The target is a class GN sortase from Gammaproteobacteria, possibly a single domain of it, with the sequence: MASALLLAANAAWLPAKAVLAQQLLQSSWRSAQADGRAHRPWPWADTHAVAKLVQPRLGVSQVVLAGDSGRPLAFGPGWAQSSAAPGSGLGTTVISGHRDTHFAWLRDVRREDAVTLETAQGPREFRVASMQVVDSRLHRIATGQDGAQLVLVTCWPFDAVAPRGPMRYVVTLVPV

The starting design is a 78-residue minibinder: MTEKEKVELLFKKLFKFIESLAKSEYDDKKVDPKDFLSKDDWKLIYKIAEKYSGKPYKDEADVSVAFFEYYFKEIKKQ

Folding the sequences together gives this model.
Amino acid sequence: MASALLLAANAAWLPAKAVLAQQLLQSSWRSAQADGRAHRPWPWADTHAVAKLVQPRLGVSQVVLAGDSGRPLAFGPGWAQSSAAPGSGLGTTVISGHRDTHFAWLRDVRREDAVTLETAQGPREFRVASMQVVDSRLHRIATGQDGAQLVLVTCWPFDAVAPRGPMRYVVTLVPV
Amino acid sequence: MTEKEKVELLFKKLFKFIESLAKSEYDDKKVDPKDFLSKDDWKLIYKIAEKYSGKPYKDEADVSVAFFEYYFKEIKKQ
């Protein structure tokens, strides 16, 4: 019963994943804000909180982790470490997240929505400049000082049954 | 092993299972719950969570939420 039920009802585990992620990440971010140092959200973690995304209209408050590979993305949005560090002001910060969980809200984003990125150097205010669907095989996100300062990325389309496609939903934000 | 240490071990096992399950959305690896928690582990999780909340749970996903709430409020004092 337990094994078959757990495998067949993967979506039923979403509340447990959300509670776990919220508690551990919020705790580590509060610690990082207090002393300016990286704090592991749990003892064997290979990542740490680096920022917090806030979008008031959609009720979003999410801690961002260092790294955008599979393990960090299991629990929250991840900063692509090849891109500018959150709050550095030295180029474009790229943050990725799962379409079905952490970045599902990107579906409802509109141009001019306000987004705050809380960083170790304080809050940074952004507005949504554009949203576009791109083919990840043909499109590379510019990370230099080219104008865009924050890019949020997830898989597209939002209602797809296939878990892996080349198409990405890209939200580009600029400083206010 | 102290009671706190037993709870910490259960938390680690349950966390690893939930972490692997979440990652399975991105890789093609199968997640077998028996690789993470035994039947005896689940019995303890139910016992702890039901004692803490005062109500019964009928599936592992729901009891896991209650166990995490217990863990963070009573063990980590958050």

The site is largely helical and hydrophobic. Target Trp13, Ala16, Leu20 and Leu24 form a surface covered mainly by the binder's first and third helices, with target Trp42 and Trp44 in an adjoining loop and the charged Lys17 and Arg71 nearby. All structures and statements about binding here come from prediction, and none has been tested by experiment. Mutations refer to the binder, and each variant is built on and compared with the running best, initially the starting design.

Lys23Asn + Lys34Phe ranks about the same as the start. Lys23, on the first helix, lies close to the like charge of target Arg71. Asparagine removes that charge but only grazes target Gly70, Ala74, His98 and Arg164, while Phe34, in a loop previously without stable contact, reaches target Met1. Neither mutation is kept.

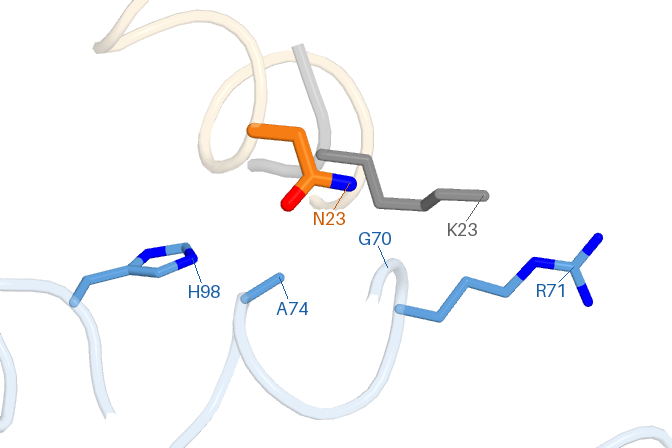
Lys23Asn beside target Gly70, Arg71, Ala74 and His98, with the old side chain gray, the new one orange and target residues blue. Here and below, any dashes link polar atoms that lie close in one sampled model; the text counts only contacts that most of the models share.

Phe15Ile outperforms the start in silico and becomes the running best. On the first helix, Phe15 rests against target Leu20, Leu24, Trp42 and Trp44, and isoleucine retains all but Leu20. The pose shifts, bringing binder Ala22 onto target Phe75 and binder Val65 onto target Val19 and Leu20. A smaller hydrophobic side chain may let the helices settle more favorably.

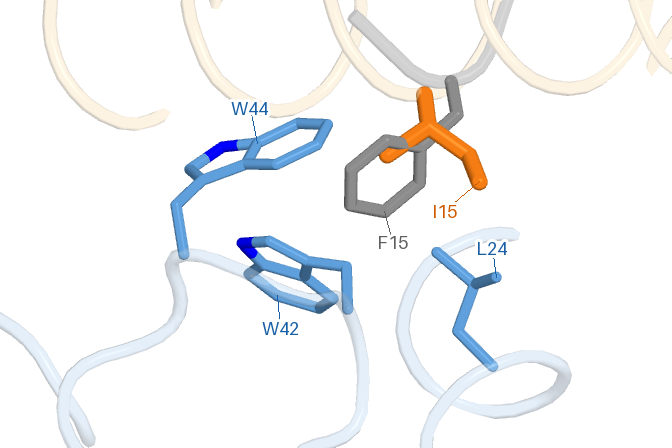
Phe15Ile with target Leu24, Trp42 and Trp44, the old binder superimposed on the new pose.

Glu60Ser ranks far worse, and the complex can no longer be modelled with confidence. Glu60, on the third helix, only brushes target Trp13, so its contacts do not explain so large a loss.

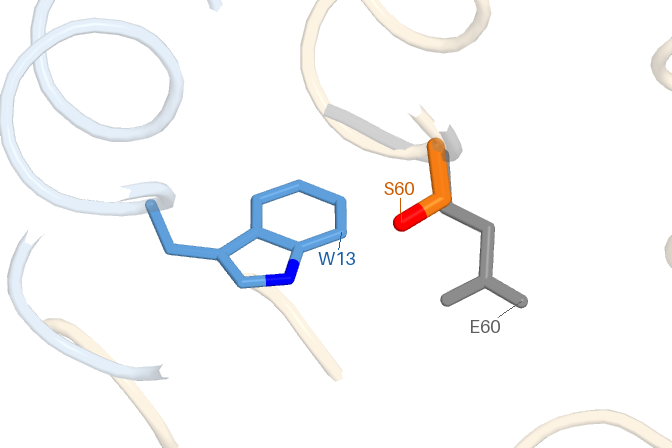
Glu60Ser near target Trp13, the variant superimposed on the earlier design's pose.

With Ile18Val, predicted affinity falls steeply and no reliable binding arrangement emerges. Ile18 extends from the first helix to target Lys17 and Leu20. Valine is only one carbon smaller, which suggests that this central position needs a close fit.

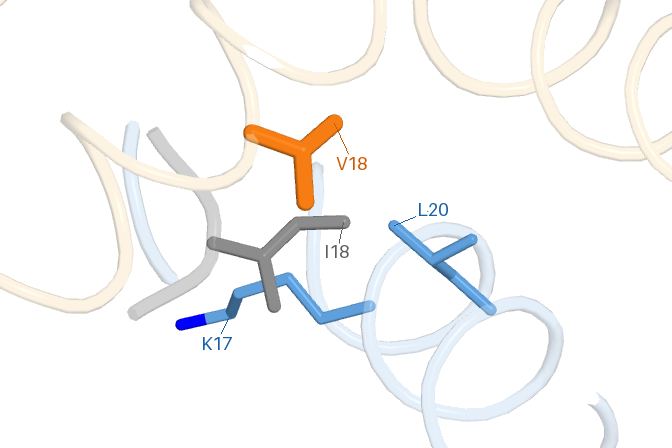
Ile18Val with target Lys17 and Leu20.

Lys23Tyr is predicted to bind more tightly and is carried forward. In place of a positive charge beside target Arg71, an aromatic ring now lies against both Arg71 and Phe75, and binder Asp27 forms a salt bridge with the arginine. Since asparagine also removed the charge, without benefit in its double mutant, the added packing probably matters.

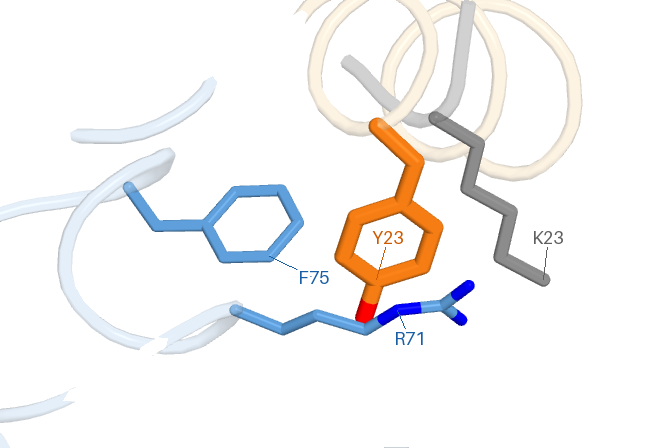
Lys23Tyr with target Arg71 and Phe75.

Glu60Met leaves the ranking essentially unchanged and is not retained. Methionine makes fuller contact with target Trp13 than glutamate does, and binder Tyr23 gains target Ala74, but the Asp27 salt bridge disappears. The negative charge at position 60 appears dispensable.

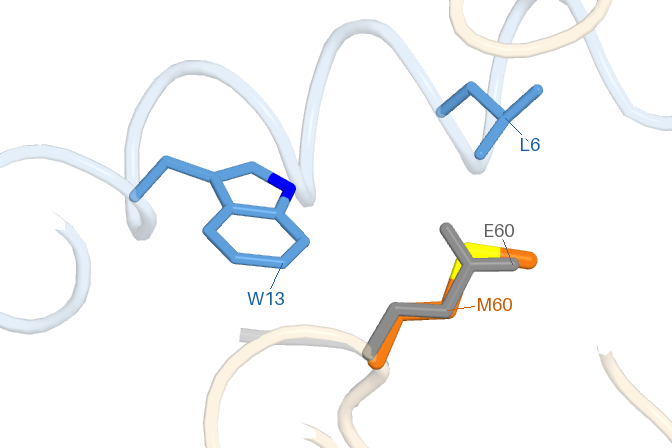
Glu60Met with target Leu6 and Trp13.

Gln78Leu underperforms in silico. The binder's C-terminal glutamine hydrogen-bonds to target Ser27 and Arg30, whereas leucine, whose side chain cannot form such bonds, merely skims Ser27. Binder Phe68 also loses target Gln23. This polar edge seems to suit a polar partner.

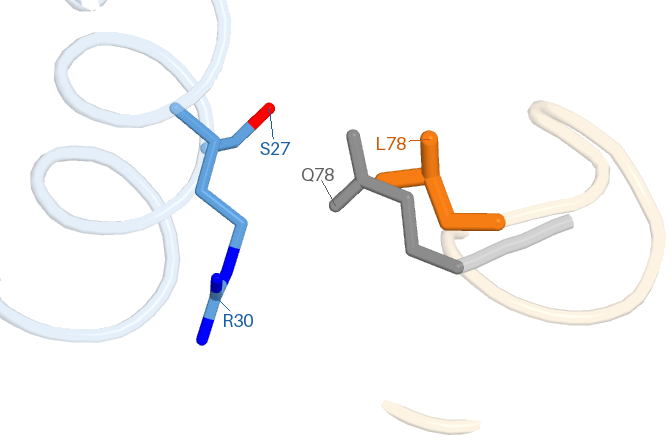
Gln78Leu with target Ser27 and Arg30.

Phe72Thr is predicted to bind much more weakly. From the third helix, the phenyl ring covers target Gln23, Leu24 and Ser27. Threonine holds no lasting contact, and the bond from binder Gln78 to target Ser27 goes too, so the large ring plausibly anchors this end of the helix.

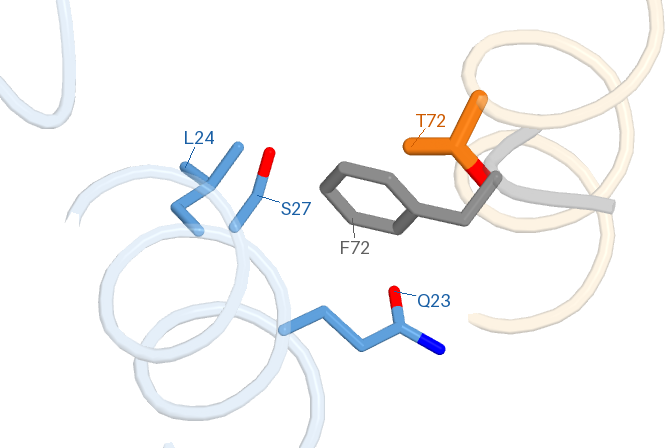
Phe72Thr with target Gln23, Leu24 and Ser27.

Glu60Lys ranks level with the running best and is set aside. Lysine lies against target Trp13, and binder Tyr23 again picks up target Ala74. As glutamate, methionine and lysine are all tolerated while serine is not, length or helix-forming tendency may count for more here than charge.

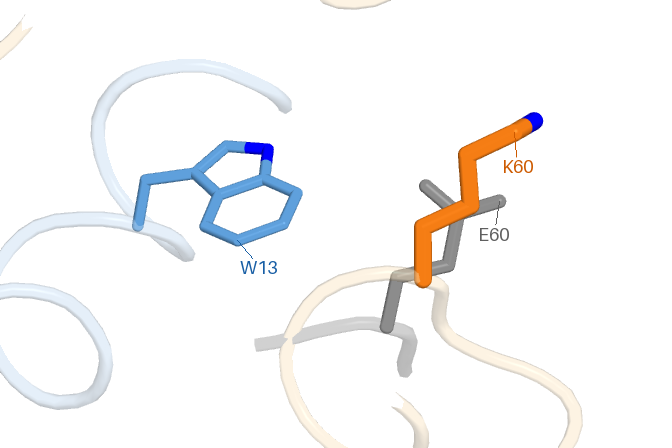
Glu60Lys with target Trp13.

Predicted affinity falls sharply with Glu19Asp. On the first helix, Glu19 hydrogen-bonds to target Trp42 and Trp44 while resting on Trp42 and Phe75. Aspartate keeps the charge but, of these interactions, only the bond to Trp44, presumably because it is too short. New contacts from binder Tyr23 and Glu60 do not compensate.

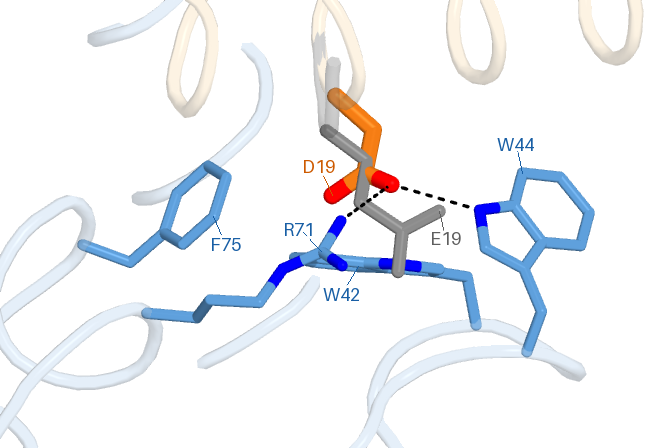
Glu19Asp with target Trp42, Trp44, Arg71 and Phe75.

Glu19Trp also ranks far worse. The indole touches target Leu20, Ala21, Trp42, Trp44 and Phe75, but the hydrogen bonds are gone, and binder Ile15 exchanges target Leu24 and Trp42 for Leu20. Together, these substitutions suggest that position 19 needs an acceptor long enough to reach both tryptophan NH groups, a role bulk cannot fill.

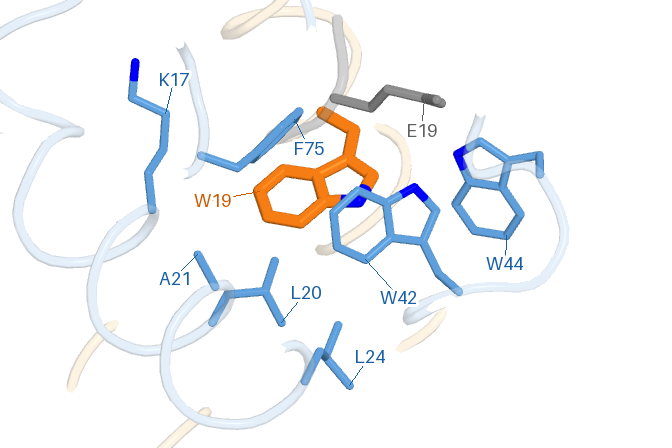
Glu19Trp with target Lys17, Leu20, Ala21, Leu24, Trp42, Trp44 and Phe75.

Ile18Ser + Lys76Ile underperforms by a wide margin, leaving the binder's placement uncertain. Ile18 sits against target Trp13, Lys17 and Leu20, whereas Lys76, on the third helix, scarcely reaches target Ser27. A small polar residue at 18 is the likelier cause given the valine result, although the mutations are not separated.

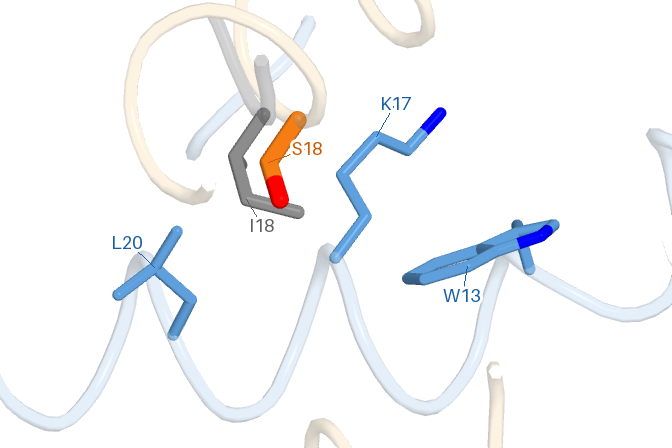
Ile18Ser with target Trp13, Lys17 and Leu20.

Predicted affinity rises with Ser64Thr, which joins the running best. Both residues contact target Trp13 from the third helix, and the extra methyl group may improve the fit. The packing also redistributes: binder Phe11 and Ile15 gain target Leu20 and binder Tyr23 gains target Ala74, while binder Val65 and Phe68 give up some contacts.

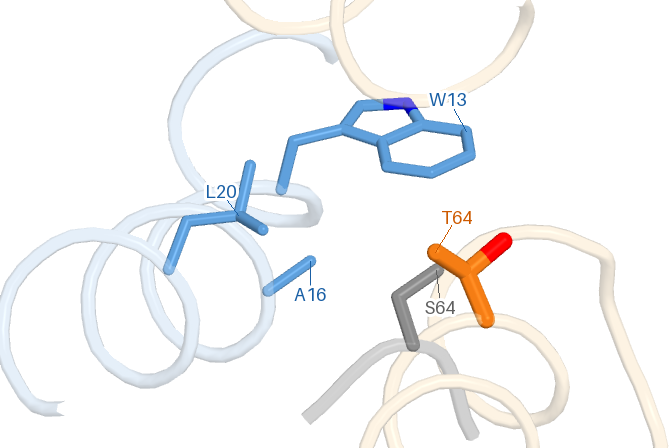
Ser64Thr with target Trp13, Ala16 and Leu20.

Tyr23Ala + Val65Leu is predicted to bind more weakly. Alanine still touches target Arg71 but loses Ala74 and Phe75, and Leu65 keeps target Pro15 while trading Ala16 for Val19. Binder Tyr26 leaves target Gly70, and the Asp27 salt bridge breaks. The loss fits the earlier benefit of tyrosine, but Leu65 may share responsibility.

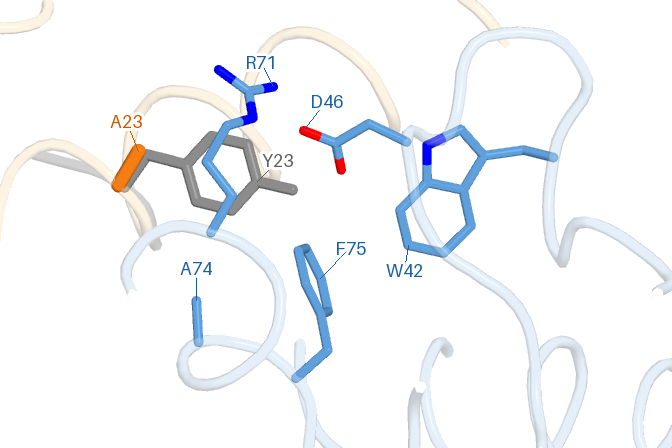
Tyr23Ala with target Trp42, Asp46, Arg71, Ala74 and Phe75.

Ile15Leu + Glu25His ranks better, and both mutations are adopted. Leucine adds target Leu24 to the Leu20, Trp42 and Trp44 that isoleucine touches. Further along the first helix, His25 lightly meets target Leu7 and Asn10, where glutamate has no persistent partner. Leucine offers the more evident explanation, but neither mutation is tested alone.

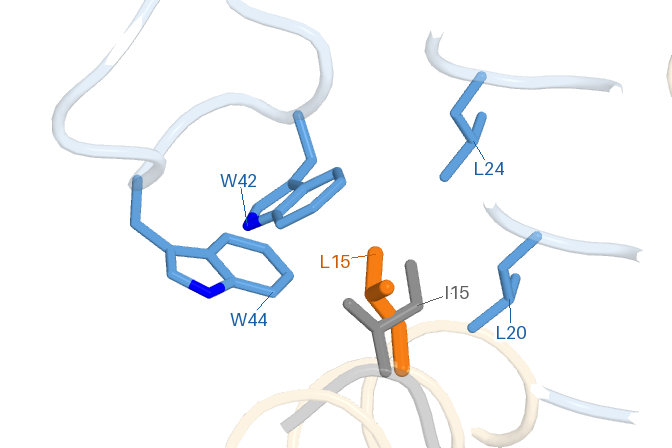
Ile15Leu with target Leu20, Leu24, Trp42 and Trp44.

Lys12Tyr makes no appreciable difference to predicted affinity and is dropped. On the first helix, tyrosine preserves the lysine's contact with target Trp44 and adds Pro43. The lysine's hydrocarbon stem may already supply the useful packing.

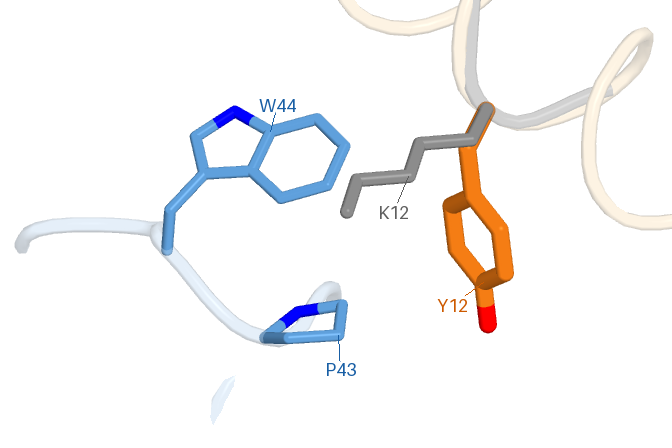
Lys12Tyr with target Pro43 and Trp44.

Phe17Val performs comparably in silico, and the running best stands. Both side chains reach target Trp13 from the first helix. Binder Ile18 gains target Ala16, while binder Tyr26 loses target Ala74 and binder Phe68 and Phe72 lose target Val19. An aromatic ring seems unnecessary at 17.

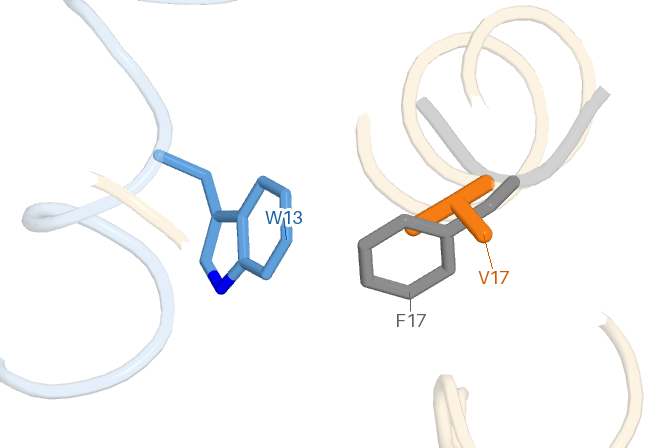
Phe17Val with target Trp13.

The best design overall carries Phe15Leu + Lys23Tyr + Glu25His + Ser64Thr. It ranks far better than the start and has a confidently predicted interface. Its sequence is: MTEKEKVELLFKKLLKFIESLAYSHYDDKKVDPKDFLSKDDWKLIYKIAEKYSGKPYKDEADVTVAFFEYYFKEIKKQ

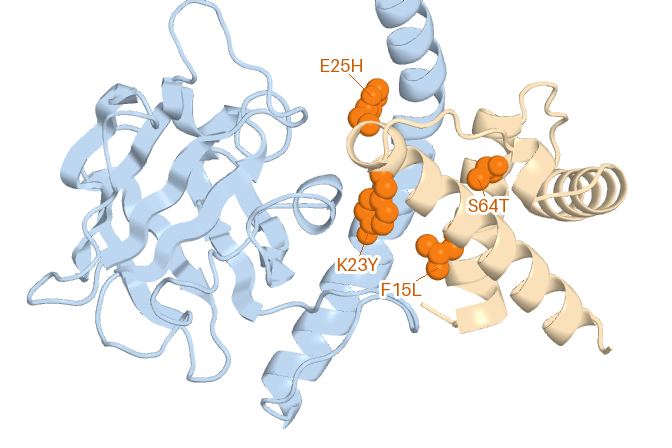
The whole final complex, with the target pale blue, the binder pale orange and side chains that differ from the start as orange spheres.

For this target, the predictions favor closely fitted hydrophobic packing around a precise polar interaction. On the binder's first helix, that means leucine or isoleucine at 15 against the target's leucines and loop tryptophans, isoleucine at 18 between target Trp13, Lys17 and Leu20, and glutamate at 19 to bond with target Trp42 and Trp44. Tyrosine at 23 covers target Arg71 and Phe75, supported by binder Tyr26 and Asp27. On the third helix, the predictions favor threonine at 64 beside target Trp13 and a large ring at 72 over target Gln23 and Leu24. Binder positions 12 and 17 have some latitude, as does 60 among long side chains. The changes to avoid are shrinking 18, 60 or 72, shortening Glu19 or replacing it with bulk, and making the terminal Gln78 hydrophobic.